Interviewer: The target is an RNA polymerase sigma-70 ECF-like HTH domain-containing protein from Nitrosopumilales, possibly just one domain of it: MKEKQTLVELKTIVNLQIPEYDKLLTDLPNQDKIKFRRDIVNRLRISGYRNKEIAEKIGCSLRTVEKDLQIIRERSKKWYTDESIKDYCESIQDFIIFYDNAIEDLQILYQETTEIKEKLEILNKITEFRNSKLELYSKTKSVKNFIEELQE

The starting minibinder, our first template, is: SVKFIIKKITQRVKSRQKKQLKKKLEKQIEELKEASGDDSDDDDVDEPVSFLKLIFADVFEVITS

Here is the predicted structure of the unmutated complex.
């Protein structure tokens, strides 16, 4: 859809500096432009940028960023509950279980394998999955803190 | 071969995680629409759905990498 393609382009612009942001906004209705700006503001805030840095990247005033974040916070208070945070955390545990089951299968394969080169391939994959688990734990903590901040 | 087995295990993990992420995201979006209650309209709901997609995007990147 147009909106999904535009969001991908805005994410690319944010990562590569924002020379094309104004071009994307030229043909959009004002309300759609405001929705896209708020999505980018929120994405940059979640990524850890300070409000002044967000304003510089988007090319708008600091007041606009602060107002966008206030509106996002007020609207999010209507949508989030403790149950939503709990369900998100439980979803991450399911993903970790899938990694754990795969690691167990690879450990069995490792013990059944005799060739050193193949054993190294198995160990590399186990390490890859363990690193993915650690990254999920790290992101879960960051997202949970962010959601709780919105609720306060 | 070991390589083929590793590939099958990896494909299975990615498929299960992607399916589960889609299911969980859809469930959370539905719950947010229900919580919006009396004062929601279609335009207001679209912004919370986009916000949820942004929160889950970092998780999606991990499970698809």
């Amino acid at each position: 859809m147009k909106e999904k393609q535009t969001l991908v382009e805005l994410k690319t612009i944010v990562n590569l500096q924002i020379p094309e942001y104004d071009k994307l906004l030229t043909d959009l209705p004002n309300q759609d432009k405001i929705k896209f700006r708020r999505d980018i503001v929120n994405r940059l805030r979640i990524s850890g940028y300070r409000n002044k840095e967000i304003a510089e990247k988007i090319g708008c005033s600091l007041r606009t960023v602060e107002k966008d974040l206030q509106i996002i916070r007020e609207r999010s208070k209507k949508w989030y509950t403790d149950e939503s945070i709990k369900d998100y955390c439980e979803s991450i545990q399911d993903f970790i279980i899938f990694y754990d089951n795969a690691i167990e299968d690879l450990q069995i394969l490792y013990q059944e394998t005799t060739e050193i080169k193949e054993k190294l391939e198995i160990l590399n994959k186990i390490t890859e999955f363990r690193n993915s688990k650690l990254e999920l734990y790290s992101k879960t903590k960051s997202v949970k803190n962010f959601i709780e901040e919105l609720q306060e | 071969s070991v390589k083929f087995i590793i590939k099958k295990i990896t494909q299975r993990v990615k498929s299960r995680q992607k399916k589960q992420l889609k299911k969980k995201l859809e469930k959370q979006i539905e719950e947010l629409k229900e919580a919006s209650g009396d004062d929601s309209d279609d335009d207001d709901v679209d912004e919370p759905v986009s916000f949820l997609k942004l929160i889950f995007a970092d998780v999606f990147e991990v499970i698809t990498s």

Designer: All structures and binding changes here come from a computational model, not from measurement.

Interviewer: The first step is K33M+I63Y. Binder K33 has no steady target contact, while I63 in helix 2 rests against target F95. How should the variant rank in predicted binding?

Designer: Below the template, and it has no reliable pose. Tyrosine may be too bulky beside F95, though the paired changes can't be separated.

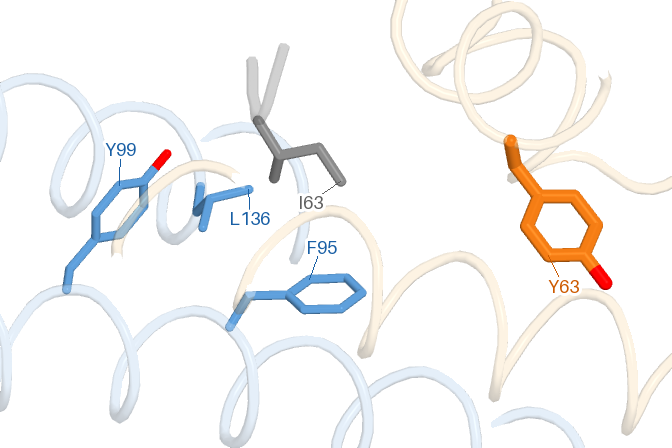
I63Y overlaid on the template's pose near target F95, Y99 and L136, with the old side chain gray, the new one orange and target residues blue. These views use one predicted model apiece and draw its polar contacts as dashes; the description keeps to bonds found in a majority of the models.

Interviewer: Next is T10N+L54I. Binder T10 touches and hydrogen-bonds to target K125, and L54 lies against target D39 and R43. Is this a weaker or stronger partner?

Designer: Apparently neither, by prediction. Both keep those contacts, and I54 adds target N42, while binder Q28 loses its hydrogen bond to target D87. Each swap preserves the side chain's character, which probably explains the tolerance.

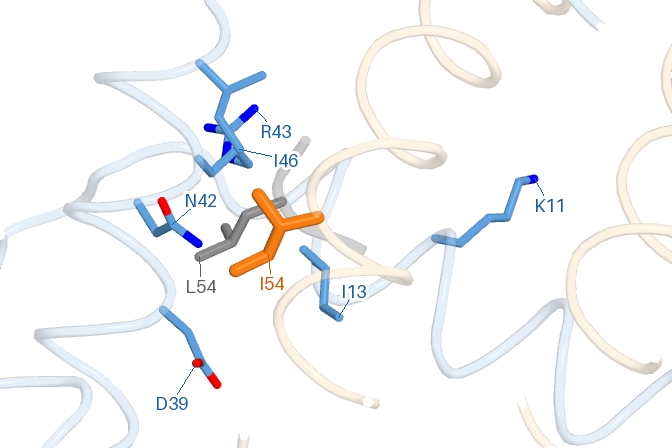
L54I with target D39, N42, R43 and I46.

Interviewer: Does I63F alone, replacing that isoleucine against target F95, strengthen binding?

Designer: No, predicted binding gets weaker, and the pose is uncertain. Both aromatic replacements appear in losing variants, suggesting that this spot suits a compact aliphatic side chain better than a ring.

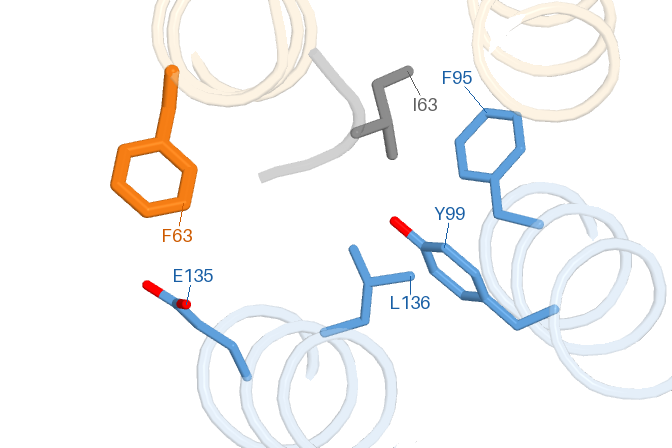
I63F overlaid on the template's pose near target F95, Y99 and L136.

Interviewer: In V2T+E31A, both in helix 1, binder V2 touches target E118 and I122, and E31 sits near the like-charged target D87. Would the variant outcompete the template?

Designer: No, it is predicted to lose, with no dependable pose. Removing the repulsion ought to help, so a polar hydroxyl beside target I122 may be the cost, but neither change is isolated.

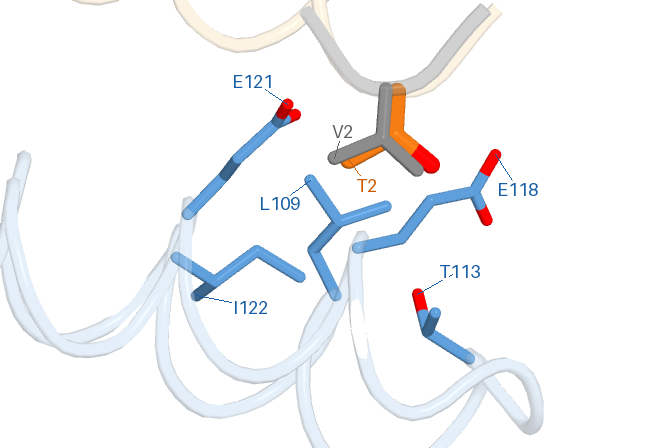
V2T with target L109, E118 and I122.

Interviewer: Binder R16 lies on target F98, and E47 forms a salt bridge with target R75. Suppose R16D+E47M were introduced. What would happen to binding?

Designer: It would probably weaken, and the model settles on no pose. Aspartate is too short to cover a ring as arginine does, and methionine cannot form the salt bridge. Either could be responsible.

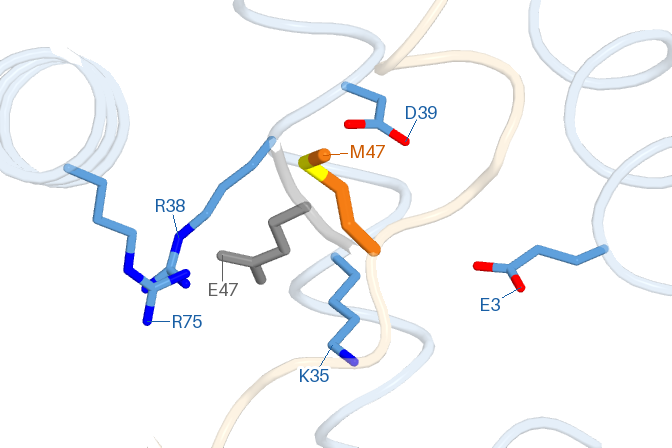
E47M overlaid on the template's pose near target K35, R38 and R75.

Interviewer: Where should I5T rank? Binder I5, early in helix 1, touches target L109.

Designer: Level with the template, the model says. T5 still reaches L109, so a smaller branched side chain seems sufficient here.

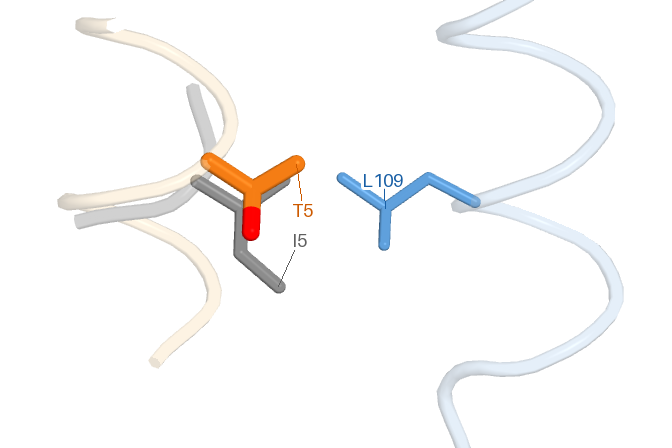
I5T with target L109.

Interviewer: Now I6V+F51I. Binder I6 nestles against target E121, I122 and K125, and F51 against target N42, Y80 and F146. Weaker or stronger?

Designer: Weaker, it appears from the prediction, and without a trustworthy pose. Both changes shrink a well-surrounded hydrophobic side chain, so either may leave a gap.

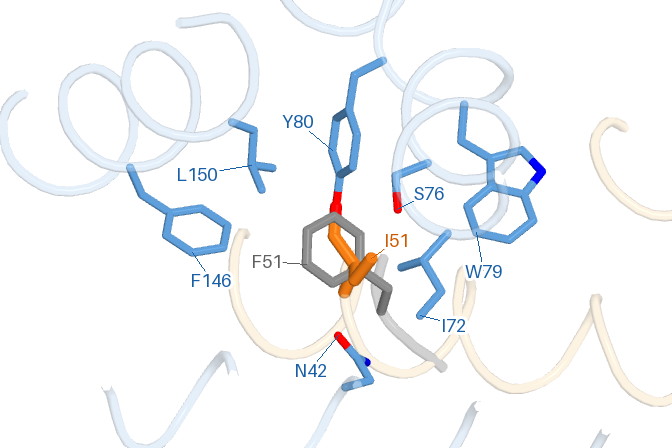
F51I with target N42, W79, Y80 and F146.

Interviewer: Does L52K+D58Q strengthen binding? Both are in helix 2, where L52 has no regular target contact and D58 makes a salt bridge with target R43.

Designer: No, computed binding falls, and the placement is unclear. The pair removes that bridge and puts a charge on a formerly hydrophobic position. I can't say which matters more.

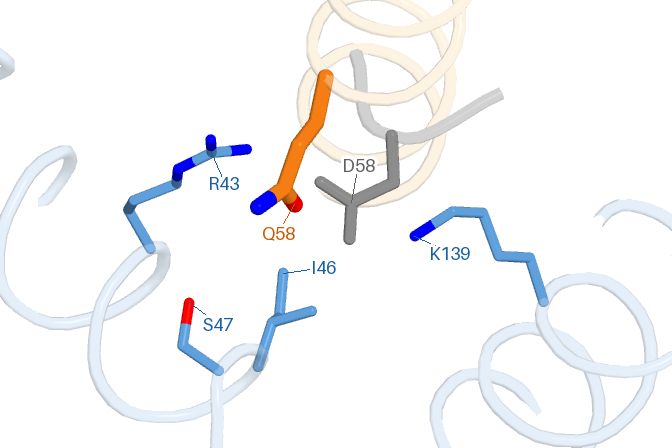
D58Q overlaid on the template's pose near target R43, I46 and K139.

Interviewer: T10I replaces the threonine that hydrogen-bonds to target K125. Would it outcompete the template?

Designer: No, it is predicted to lose by a wide margin, with no convincing pose. Asparagine kept the hydrogen bond and was tolerated, whereas isoleucine cannot make it. I infer that the lysine favors a small polar neighbor.

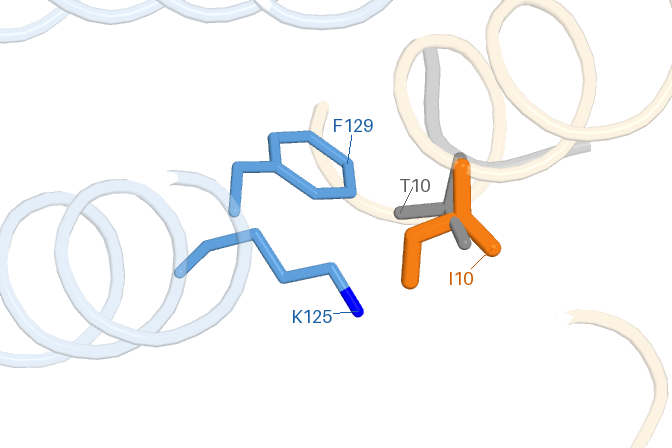
T10I overlaid on the template's pose near target K125 and F129.

Interviewer: Binder F56 leans on target Y88. What would F56Q do?

Designer: Binding is expected to weaken, and the pose becomes doubtful. Glutamine is probably a poor substitute for ring-to-ring packing.

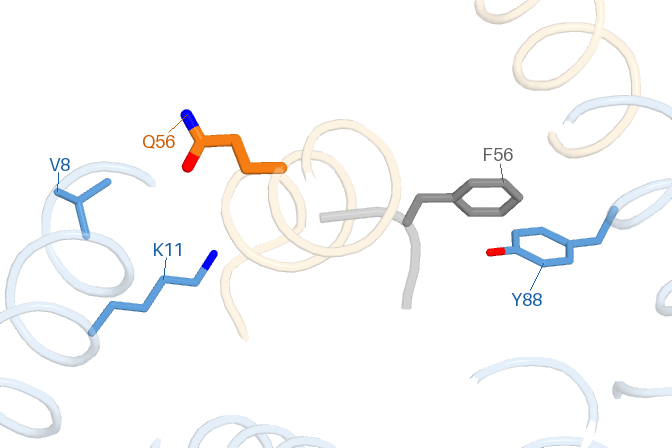
F56Q overlaid on the template's pose near target V8, K11 and Y88.

Interviewer: Take E26D+P48A. Binder E26 in helix 1 has no steady contact, and P48 in helix 2 touches target W79. How does it rank?

Designer: Above the template in predicted binding, so it becomes the new template. A48 still touches W79, D26 has no lasting partner, and binder L54 loses target D39. Those contacts don't explain the gain. Replacing proline may steady the helix, but the credit belongs to the pair.

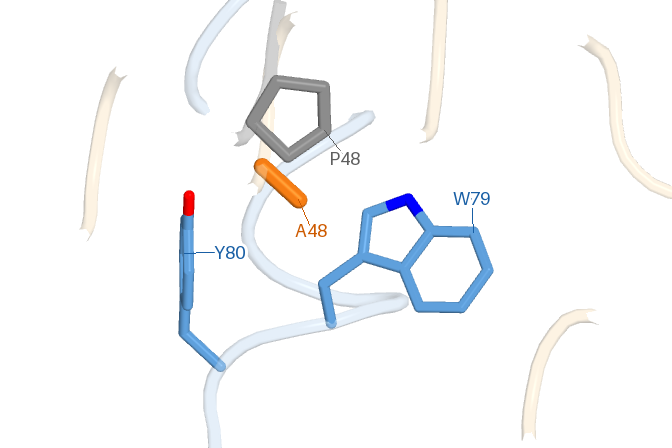
P48A with target W79 and Y80.

Interviewer: On this template, binder D44 forms a salt bridge with target R75, and V62 touches target S132, E135, L136 and K139. Is D44W+V62R a weaker or stronger partner?

Designer: Neither, in the model, although the pose shifts. W44 lies against target R75 and W79, while R62 hydrogen-bonds to target S142 and touches V143. Binder Q17 moves its hydrogen bond from target F95's backbone to Y99. Gains and losses seem to cancel, and the template stays.

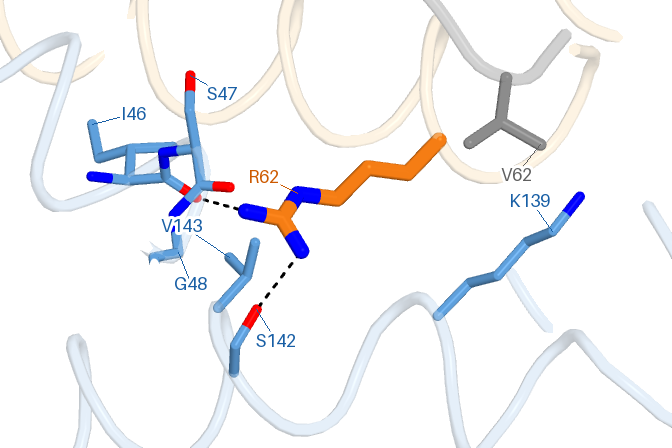
V62R with target K139, S142 and V143, the old binder overlaid on the new pose.

Interviewer: Binder A35 in helix 1 only grazes target W79. Does A35I strengthen binding?

Designer: No, predicted binding stays about the same. I35 does settle against W79, but extra contact there apparently adds little.

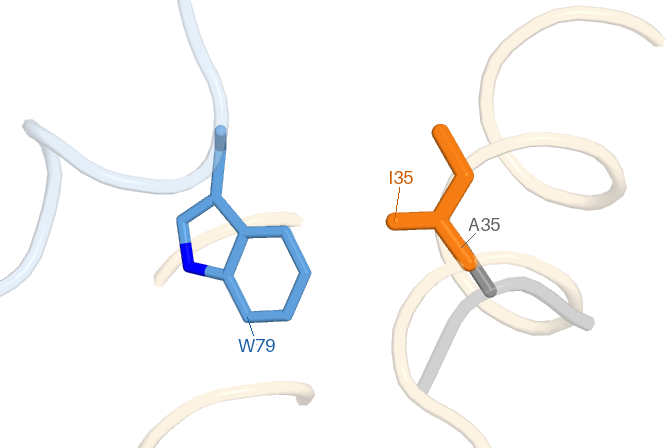
A35I with target W79.

Interviewer: Binder Q28 hydrogen-bonds to target D87. Would Q28R outcompete the template?

Designer: Plausibly not, as they are modelled as evenly matched. R28 makes a salt bridge with D87, and binder D44 gains one with target K78, but binder F51 loses target I46 and F146. The lost packing may offset the charge pairs.

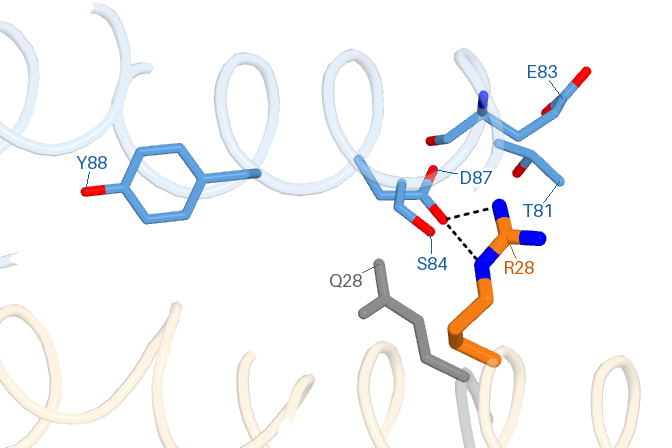
Q28R with target E83, D87 and Y88.

Interviewer: Binder K18, midway along helix 1, has no consistent target contact. Suppose K18L were introduced?

Designer: Predicted binding improves greatly, and this becomes the template. L18 itself only brushes target L7, but binder L21 and L25 now reach target L10, and D26 hydrogen-bonds to target T6. Binder L54 loses target N42. Swapping a charge for leucine likely lets the target's N-terminal helix close against the binder.

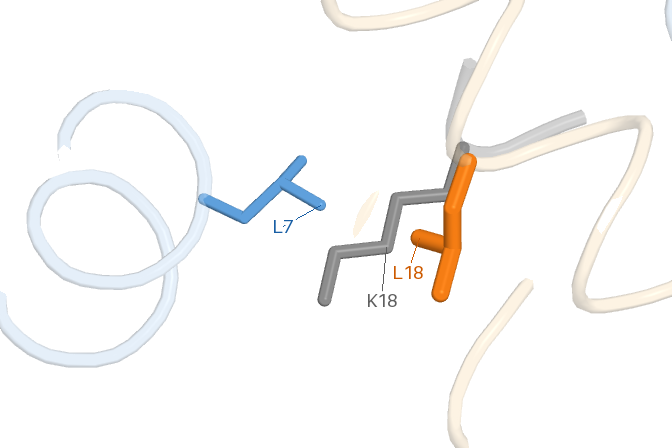
K18L with target L7.

Interviewer: And V13F? Binder V13 sits against target F98 and Y99. Where should that rank?

Designer: Below the template, by prediction. F13 meets target N101, A102 and D105 instead. Binder I9 loses target A102 and L106, and T10 loses its hydrogen bond to target K125. Despite some new contacts nearby, the ring seems too large and displaces helix 1.

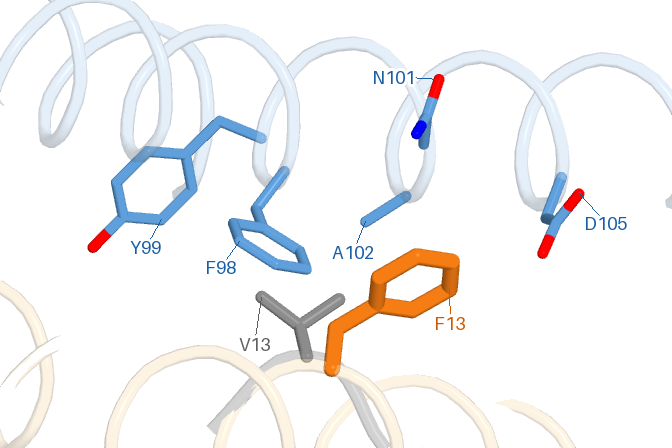
V13F with target F98, Y99, N101, A102 and D105.

Interviewer: Which design is best overall?

Designer: The one carrying K18L+E26D+P48A, which is predicted to bind far better than the start and has a confidently modelled interface. Its sequence is: SVKFIIKKITQRVKSRQLKQLKKKLDKQIEELKEASGDDSDDDDVDEAVSFLKLIFADVFEVITS

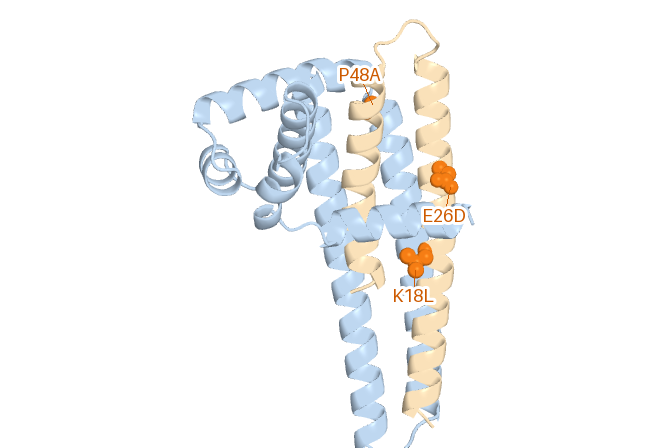
The final complex, with the target pale blue, the binder pale orange and side chains that differ from the start as orange spheres.

Interviewer: So what does this target want from a binder?

Designer: The predictions favor two helices with closely fitted hydrophobic side chains. On helix 1, binder V2, I6, I9 and V13 follow the target surface from I122 to F98, while Q17 and Q20 hydrogen-bond around target F95. Position 10 wants a small hydrogen-bonding residue for target K125. Leucine at 18 is favored, apparently helping binder L21 and L25 meet target L10.

On helix 2, the predictions favor an aromatic at 56 against target Y88 and a compact aliphatic at 63 against target F95. Binder F51, E47 and the A48 and D26 pair are worth keeping, though the evidence comes from combined changes. Binder positions 5, 28, 35 and 54 allow some variation.

Avoid rings at 13 and 63, isoleucine at 10 and glutamine at 56. An added contact or salt bridge need not improve predicted binding, especially if packing is lost elsewhere.